This text follows a nanobody, a single-domain antibody fragment, as it was mutated against a bacterial acyl carrier protein, the small protein that carries growing fatty acid chains. Both the structures and the binding changes are the output of a computational model judging predicted interfaces; nothing here was measured, and whether any of these designs really binds is unknown.

Target, acyl carrier protein: MNSREKIRHFVVDNFLFGEDSSLKWDTSFLDDGIVDSTGILELVAFLESEFGVRIADDELVPDNLDSINKVARFIDRKLGGEPLQLSPSLMIA
Binder, starting design: QVQLQESGGGLVQAGGSLRLSCAASGNYKSGDPMGWYRQAPGKEREFVAAIFSKGLTIYADSVKGRFTISRDNAKNTVYLQMNSLKPEDTAVYYCAKRNRTYWGQGTQVTVSS

Predicted structure:
């Protein structure tokens, strides 16, 4: 079970009424109002608790939080630190 | 702290239509995401439809094309227009906020064949 699957389950259960058929990995949370401003705070609390990270106020931006994929990449960066992507093909393998 | 009141249920023949209303009061922001669920006797409560703050709507597959969710933010009211009703739509219909912590009392819909 990976970070994206954990994040998807939380989003479906808390923001999509348990209905997962409309949510894709890159679906924007903000464009359709799936996650409102209060919902962002709930998402951040979940991420801090589930992954053991701290999220600063200046990190609460759409590039980090506006889809499952963006959140997962953000969390992976905080957990492992991927400062350089020198071999993209190795990331896929 | 939020109070939800469903209305508009009743008895209708198959093929008929009903419009349900969910009036919200108390600790409720206009435009908050709202959803409809239903529960038939002996069955689990199931998702029907939801509407989001920017107008996105989502539907269970069993009601797509027959039901339409809408809202009037000035009245803090969400509607479910149910067309082409089938006996299988017979249930108590509930409205709820997105995390399903707050529910209305429910309104009975009975579709006779």
């Amino acid at each position: 079970m990976n970070s994206r699957e954990k994040i998807r389950h939380f989003v479906v259960d808390n923001f999509l009424f348990g209905e997962d058929s409309s949510l894709k990995w890159d679906t924007s949370f903000l464009d359709d109002g799936i996650v409102d401003s209060t919902g962002i705070l709930e998402l951040v609390a979940f991420l801090e608790s589930e992954f053991g990270v701290r999220i600063a106020d200046d990190e609460l931006v759409p590039d980090n939080l506006d889809s499952i994929n963006k959140v997962a990449r953000f969390i992976d960066r905080k957990l492992g630190g991927e400062p350089l992507q020198l071999s993209p093909s190795l990331m896929i393998a | 702290q939020v109070q939800l009141q469903e209305s508009g249920g009743g008895l209708v023949q198959a093929g008929g239509s009903l419009r349900l209303s969910c009036a919200a009061s108390g600790n409720y922001k206009s435009g908050d995401p709202m959803g409809w669920y239903r529960q038939a006797p002996g069955k689990e409560r199931e998702f029907v439809a939801a509407i989001f703050s920017k107008g996105l709507t989502i539907y269970a597959d069993s009601v797509k094309g027959r039901f339409t969710i809408s809202r009037d933010n000035a009245k803090n009211t969400v509607y479910l227009q149910m067309n082409s009703l089938k006996p299988e739509d017979t249930a108590v219909y509930y409205c709820a906020k997105r995390n399903r912590t707050y529910w209305g009392q429910g309104t009975q819909v009975t579709v006779s064949s």

Residues are numbered sequentially along each chain, not by an antibody scheme. In the starting model, the nanobody gathered around the target's F17, a loop residue just past the helical stretch D13, N14 and F15. Binder residues P33 in CDR1, Y37 and F47 in the framework, and A50 and F52 in CDR2 all touched this phenylalanine. Further along CDR2, K54 hydrogen-bonded to the backbone of the target's L30 and lay against its D32 and G33, L56 met D32 and I34, and I58 met E19. In CDR3, R98 touched F15 and F17, hydrogen-bonded to the backbone of N14 and formed salt bridges with D36 and E42, while R100 hydrogen-bonded to the backbone of D13. One feature looked awkward: the binder's own D32 sat near the target's D36, two negative charges close together.

Trial 1 took the starting design as the current lead. In the presence of G35K (CDR1) and A50P (CDR2), binding to the target appeared greatly diminished in the model. G35 had made only slight contact with the target's F17, and A50 had rested against it more firmly. The model could not place the mutant reliably, so no new contacts can be described. A long, charged lysine where there had been no side chain may have been hard to fit beside F17, but the two mutations were not separated. The lead did not change.

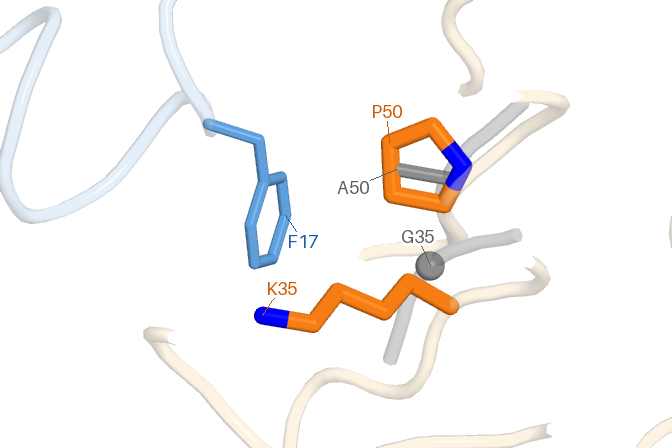
Close-up of G35K and A50P beside the target's F17, with the old side chains in gray, the new ones in orange and the target in blue. Here and below, any dashes link polar atoms that lie close in one sampled model; a bond that most other predictions lack is treated as absent in the text.

Trial 2 changed four positions. Predicted binding affinity following P33V (CDR1), L56K and I58Y (CDR2) and A96V (CDR3) turned out far lower. In the lead, P33 touched F17, L56 met the target's D32 and I34, I58 met E19, and A96 only grazed F17. None of the replacements had a dependable position. L56K put a charged chain where a greasy one had met I34, which may have hurt, though the other three mutations could equally be responsible. The starting design stayed the lead.

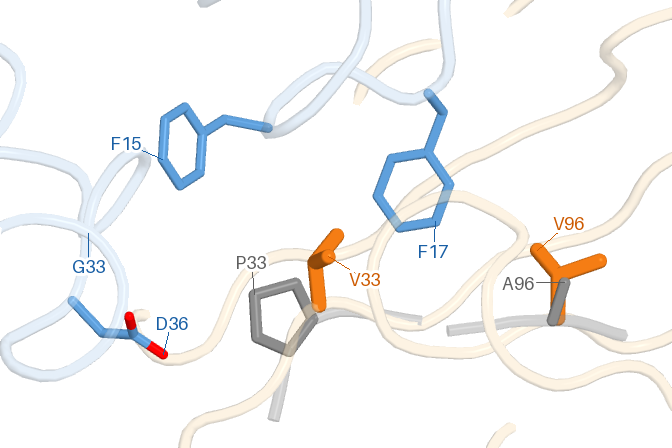
Close-up of P33V and A96V, laid onto the earlier design's pose, with the target's F15, F17, G33 and D36.

Trial 3 combined M34W (CDR1), A50I and K54R (CDR2) and R98Y (CDR3). For this mutant, target binding was predicted to be severely diminished. M34 had touched F17 lightly, A50 had sat against it, K54 had held the L30 backbone, and R98 had made the hydrogen bond and salt bridges described above. The model gave no trustworthy placement for the new side chains. Tryptophan is much bulkier than methionine, so crowding at position 34 is one plausible cause. The mutant was set aside.

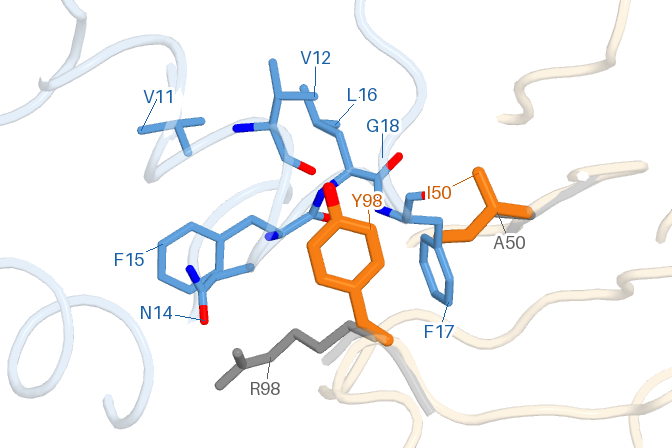
Close-up of A50I and R98Y, laid onto the earlier design's pose, with the target's V11, V12, N14, F15, L16, F17 and G18.

Trial 4 moved mostly into CDR3. In the presence of K29N (CDR1), S53V (CDR2), K97Y and R100V (both CDR3), binding appeared far weaker in the model. K29 had no lasting contact with the target, S53 lightly met G33, and K97 lightly met F17. R100 did more, hydrogen-bonding to the backbone of D13. Valine's side chain cannot make such a bond, which may have contributed, but the mutant's pose was too uncertain to check. The lead was kept.

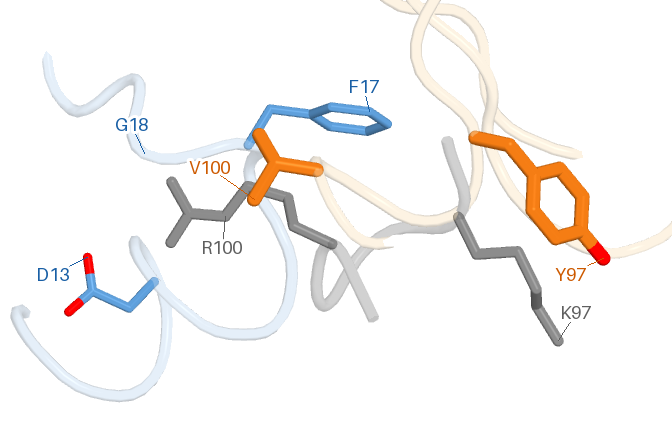
Close-up of K97Y and R100V with the target's D13, F17 and G18.

Trial 5 tested P33K and G35N (CDR1), L56V (CDR2) and R98K (CDR3). Predicted affinity following these mutations turned out far lower. P33 and G35 had both faced F17, L56 had covered D32 and I34, and R98 had bridged D36 and E42. R98K kept the positive charge, yet the combination still failed to give a reliable pose. Valine is shorter than leucine and may have filled less of the space beside I34, although nothing isolates that effect. The starting design remained the lead.

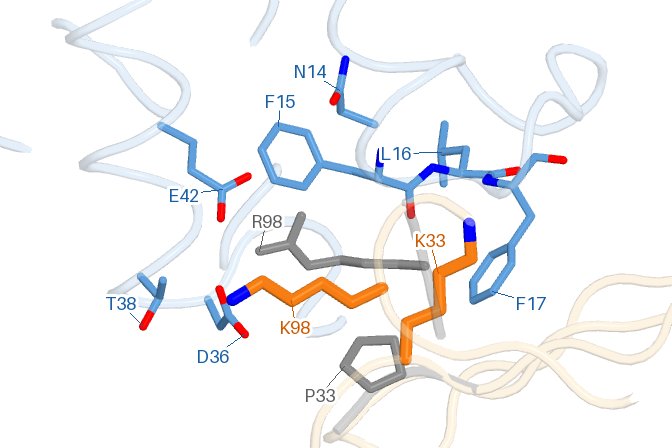
Close-up of P33K and R98K, laid onto the earlier design's pose, with the target's N14, F15, L16, F17, D36, T38 and E42.

Trial 6 introduced P33N (CDR1), S53N and I58V (CDR2) and K97E (CDR3). With this mutant, target binding was predicted to be strongly diminished. P33 had sat against F17 and I58 against E19, while S53 and K97 had made only light contact with G33 and F17. The new interface could not be modelled with confidence. K97E turned a positive charge into a negative one facing an acidic target, a likely but unproven handicap. Nothing was carried forward.

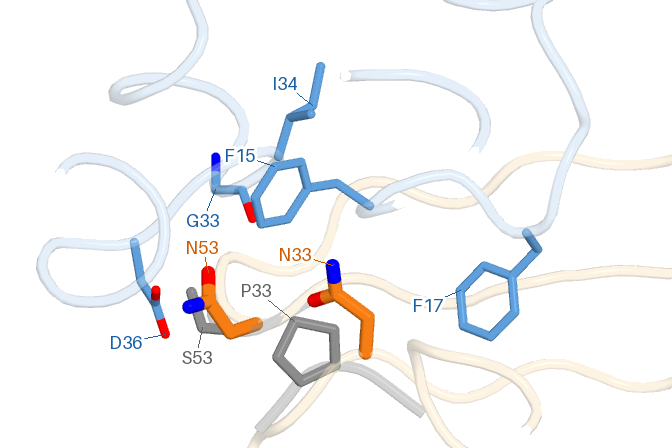
Close-up of P33N and S53N with the target's F15, F17, G33, I34 and D36.

Trial 7 made two mutations, M34L (CDR1) and K97T (CDR3). In their presence, binding to the target appeared enhanced in the model, by a clear margin. Both positions touched F17 lightly before and after, so their own contacts do not explain the gain. The changes lay nearby: the backbone of R98 now hydrogen-bonded to that of F17, N99 reached N14, and R100 reached F17. In exchange, F52 lost I34, and R98 lost its bond to the N14 backbone and its salt bridge with E42. CDR3 may have settled better around F17, but which mutation helped is unknown. This mutant, with L34 and T97, became the current lead.

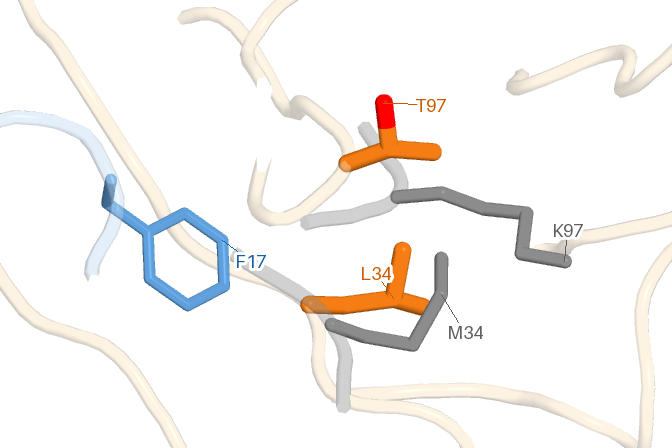
Close-up of M34L and K97T with the target's F17.

Trial 8 added G35F (CDR1), F52W and K54V (CDR2) and R100L (CDR3) to the new lead. Predicted affinity following these mutations turned out far lower. F52 had touched L16 and F17, K54 had held the L30 backbone and met D32 and G33, and R100 had formed a salt bridge with D13 while touching F17. The mutant had no dependable pose. V54 and L100 both replaced positive charges with greasy side chains near acidic residues, which probably did not help. The trial 7 design stayed the lead.

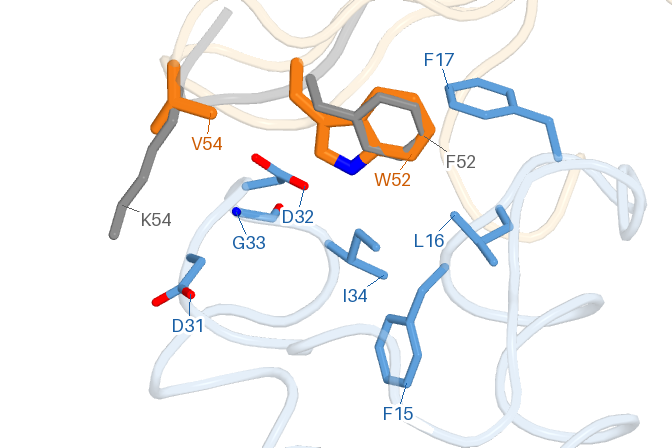
Close-up of F52W and K54V, laid onto the earlier design's pose, with the target's F15, L16, F17, D31, D32, G33 and I34.

Trial 9 paired L34M (CDR1), which restored the starting residue, with K54R (CDR2). For this mutant, target binding was predicted to be diminished, plainly though not drastically. M34 still touched F17 lightly, and R54 kept every contact of K54: the L30 backbone, D32 and G33. The differences were elsewhere. R98 recovered the N14 backbone and E42, and L56 recovered I34, but R98 lost its salt bridge with D36 and its backbone bond to F17, and R100 lost F17. The weaker hold of CDR3 on F17 may account for the result. The lead was unchanged.

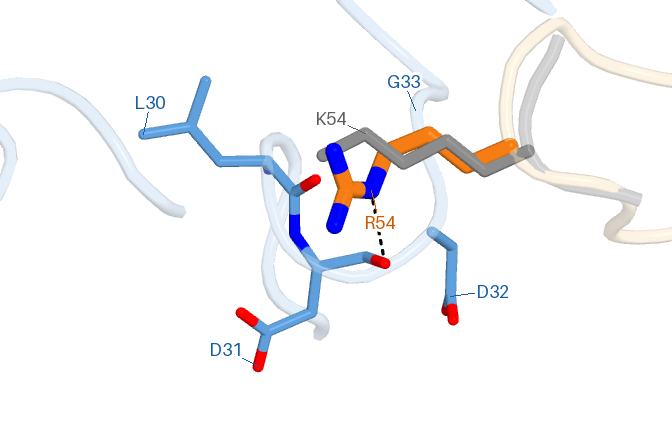
Close-up of K54R with the target's L30, D31, D32 and G33.

Trial 10 made the side chains at two positions polar but uncharged, with I58Q (CDR2) and R100Y (CDR3). In their presence, binding appeared diminished in the model, again by a plain margin. Q58 improved locally, resting on E19 and hydrogen-bonding to S22, where I58 had touched both only lightly. Y100 kept F17 and gained a hydrogen bond to the G18 backbone, but lost the salt bridge with D13. Elsewhere, N99 gained a hydrogen bond to N14 and R98 a salt bridge with E42, while the R98 backbone bond to F17 disappeared. Tyrosine has no positive charge to offer D13, and the added contacts may not have made up for that. The lead held.

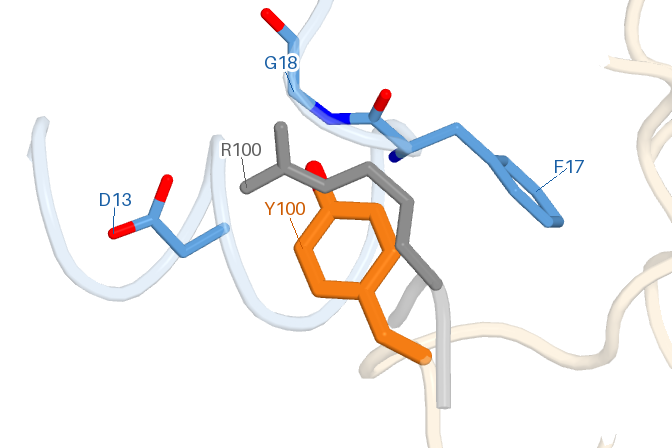
Close-up of R100Y with the target's D13, F17 and G18.

Trial 11 placed glycine at two contact positions, K54G (CDR2) and R98G (CDR3). Predicted affinity following these mutations turned out far lower. G54 kept only a backbone-to-backbone hydrogen bond with D32, losing the L30 and G33 contacts. G98 kept its backbone bond to F17 but gave up the contacts with F15 and F17 and the salt bridge with D36. S53 gained a hydrogen bond to the G33 backbone. Glycine has no side chain with which to cover the target, the simplest likely reason for the loss. The mutant was dropped.

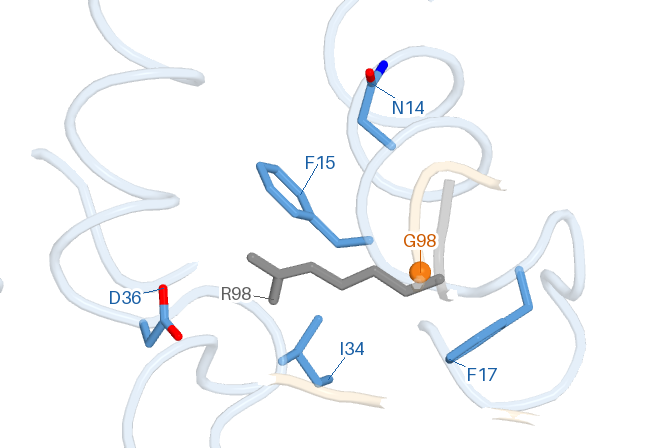
Close-up of R98G with the target's N14, F15, F17, I34 and D36.

Trial 12 stayed in CDR3 with R98S and R100K. For this mutant, target binding was predicted to be diminished, by a plain margin. S98 still met F15 and F17, kept the backbone bond to F17 and hydrogen-bonded to the N14 backbone, but lost the D36 salt bridge. K100 still touched F17 but no longer formed the salt bridge with D13. S53 also gained a bond to the G33 backbone. Lysine's charge matches arginine's, so losing the D13 partner, rather than the charge itself, may have mattered. The trial 7 design remained the lead.

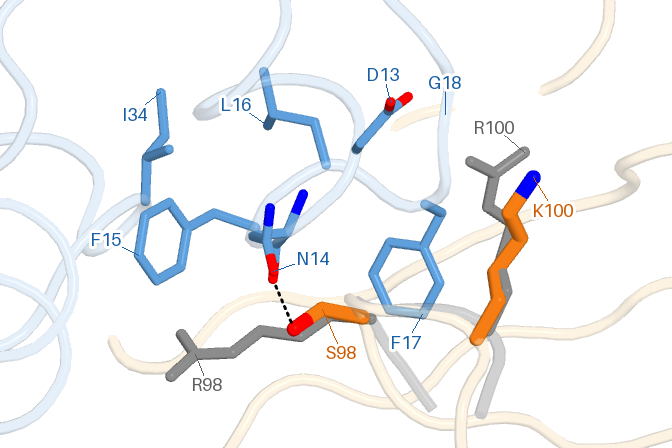
Close-up of R98S and R100K with the target's D13, N14, F15, L16, F17, G18 and I34.

Trial 13 combined F52Y, S53D and K54R (all CDR2) with R98N (CDR3). In their presence, binding to the target appeared enhanced in the model, again clearly. Y52 stayed on F17, gained I34 and hydrogen-bonded to the F15 backbone, while giving up L16. N98 kept F15, F17 and its backbone bond to F17, and exchanged the D36 salt bridge for a hydrogen bond to the F15 backbone. Not everything improved: D53 had no lasting contact, and R54 kept D32 but lost the L30 backbone and G33. L56 regained I34. The two new polar side chains, each bonding beside F17 without leaving it, may explain the gain, though no single mutation can be credited. This mutant became the current lead.

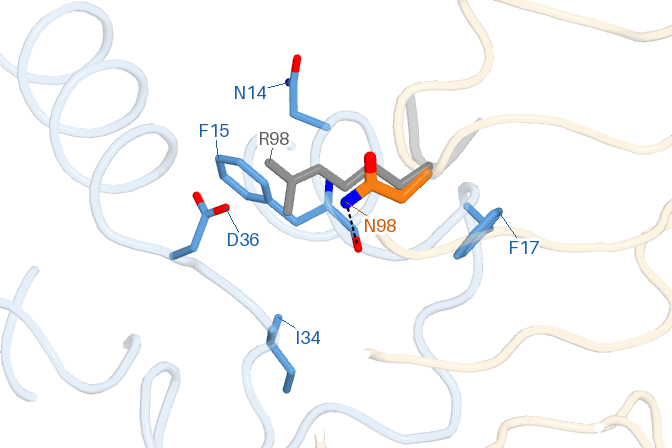
Close-up of R98N with the target's N14, F15, F17, I34 and D36.

Trial 14 tested L34G (CDR1) and N98F (CDR3). Predicted affinity following these mutations turned out far lower. L34 had touched F17 lightly, and N98 had carried the hydrogen bond to the F15 backbone along with its F17 contacts. The mutant could not be placed reliably. Phenylalanine's side chain cannot make the hydrogen bond that asparagine's did, a probable cost, with L34G a possible contributor. The trial 13 design stayed the lead.

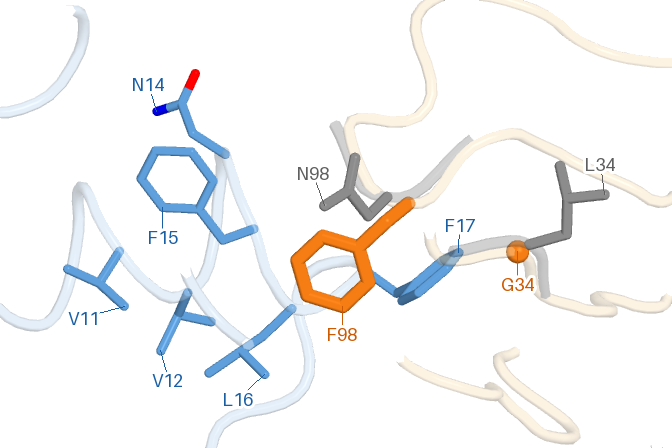
Close-up of L34G and N98F, laid onto the earlier design's pose, with the target's V11, V12, N14, F15, L16 and F17.

Trial 15 brought together D32S and L34F (CDR1) with N98D and R100Y (CDR3). For this mutant, target binding was predicted to be heavily diminished. D32S removed the negative charge near the target's D36, yet the combination gained nothing from it. L34 had touched F17, N98 had bonded beside it, and R100 had bridged D13. The pose was too uncertain to show what replaced them. N98D added a negative charge facing an acidic target, which may have worked against binding. The lead was kept.

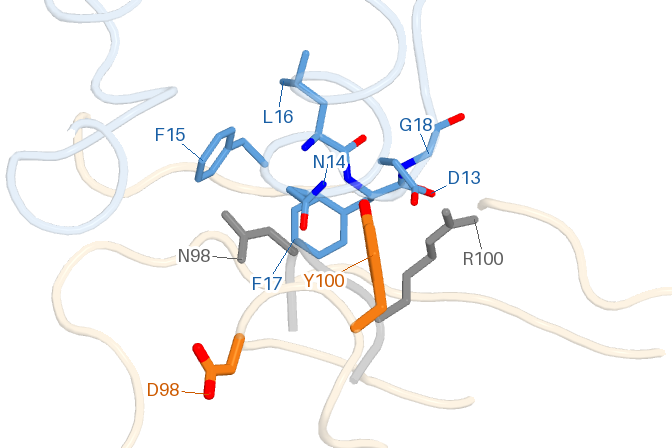
Close-up of N98D and R100Y, laid onto the earlier design's pose, with the target's D13, N14, F15, L16, F17 and G18.

Trial 16 changed Y52F (CDR2) and T97S, N98R and N99S (CDR3), returning positions 52 and 98 to their starting residues. In their presence, binding appeared greatly diminished in the model. F52 regained L16 and kept F17, but lost I34 and the hydrogen bond to the F15 backbone. R98 still touched F15 and F17 but made neither of N98's hydrogen bonds. S97 touched F17 as lightly as T97 had, and S99 had a weaker hold on N14 than N99. The lost hydrogen bonds are the likeliest reason, although four mutations share the result. The lead did not move.

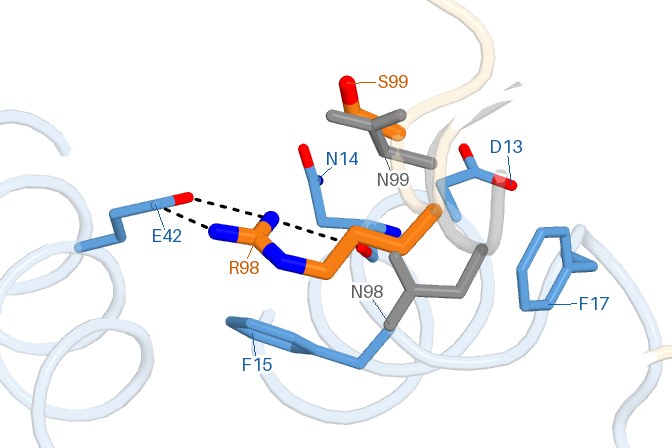
Close-up of N98R and N99S with the target's D13, N14, F15, F17 and E42.

Trial 17 tested Y52R, R54G and I58W (CDR2) with R100K (CDR3). Predicted affinity following these mutations turned out far lower. Y52 had covered F17 and I34 and held the F15 backbone, R54 had met D32, I58 had lightly touched L16 and S22, and R100 had bridged D13. No reliable pose emerged for the mutant. Y52R removed an aromatic ring from beside F17, which may have been costly, but the contacts cannot confirm it. The mutant was not carried forward.

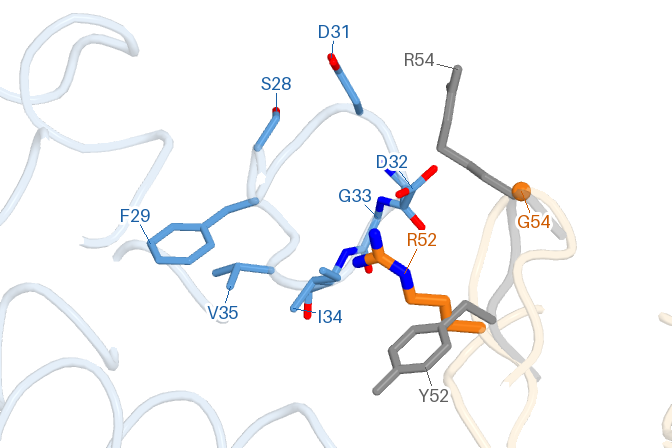
Close-up of Y52R and R54G, laid onto the earlier design's pose, with the target's S28, F29, D31, D32, G33, I34 and V35.

The overall best was therefore the trial 13 design, which carries M34L, F52Y, S53D, K54R, K97T and R98N. It was predicted to bind better than the starting design, with moderate confidence in its modelled interface.

Final design: QVQLQESGGGLVQAGGSLRLSCAASGNYKSGDPLGWYRQAPGKEREFVAAIYDRGLTIYADSVKGRFTISRDNAKNTVYLQMNSLKPEDTAVYYCATNNRTYWGQGTQVTVSS

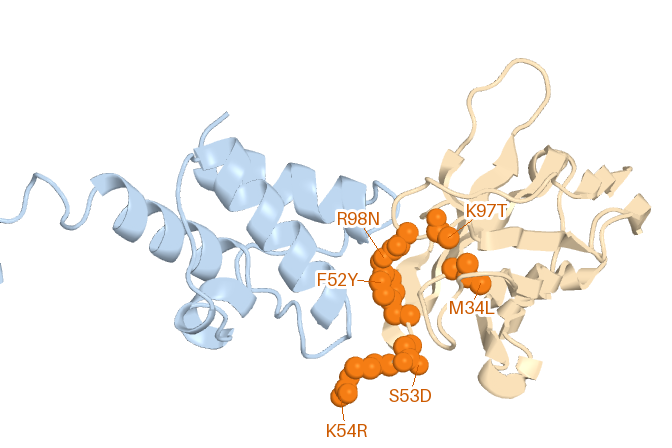
The whole final complex, with the target in pale blue, the binder in pale orange and the side chains that differ from the start shown as orange spheres.

What the predictions favor is a binder that closes around the target's F17 and bonds to the backbone beside it. P33, Y37, F47 and A50 form the surroundings of F17; every replacement tried at 33 and 50 was in a losing combination, while 37 and 47 were never tested. Position 34 seems to suit a mid-sized greasy side chain: leucine was in both improved designs, while glycine, phenylalanine and tryptophan appeared only in losing ones. At 52, an aromatic ring that can also hydrogen-bond, as in tyrosine, looks best, with tryptophan and arginine poor prospects. At 98, a small polar, uncharged asparagine was in the best design, though serine in another combination was not enough.

Around this core, the target's acidic residues favor positive charge in the right places. Arginine at 100, facing D13, outlasted valine, leucine, tyrosine and lysine, and a long basic residue at 54, near D32, is safer than valine or glycine. Leucine at 56 is worth keeping beside I34. What to avoid is glycine at contact positions, bulk in tight places such as 34, and new negative charge in CDR3. The aspartate at 53 is a reminder that negative charge is not always harmful, though its own contribution is unknown. Because most mutations were tested together, these are leanings to test one at a time, not settled rules.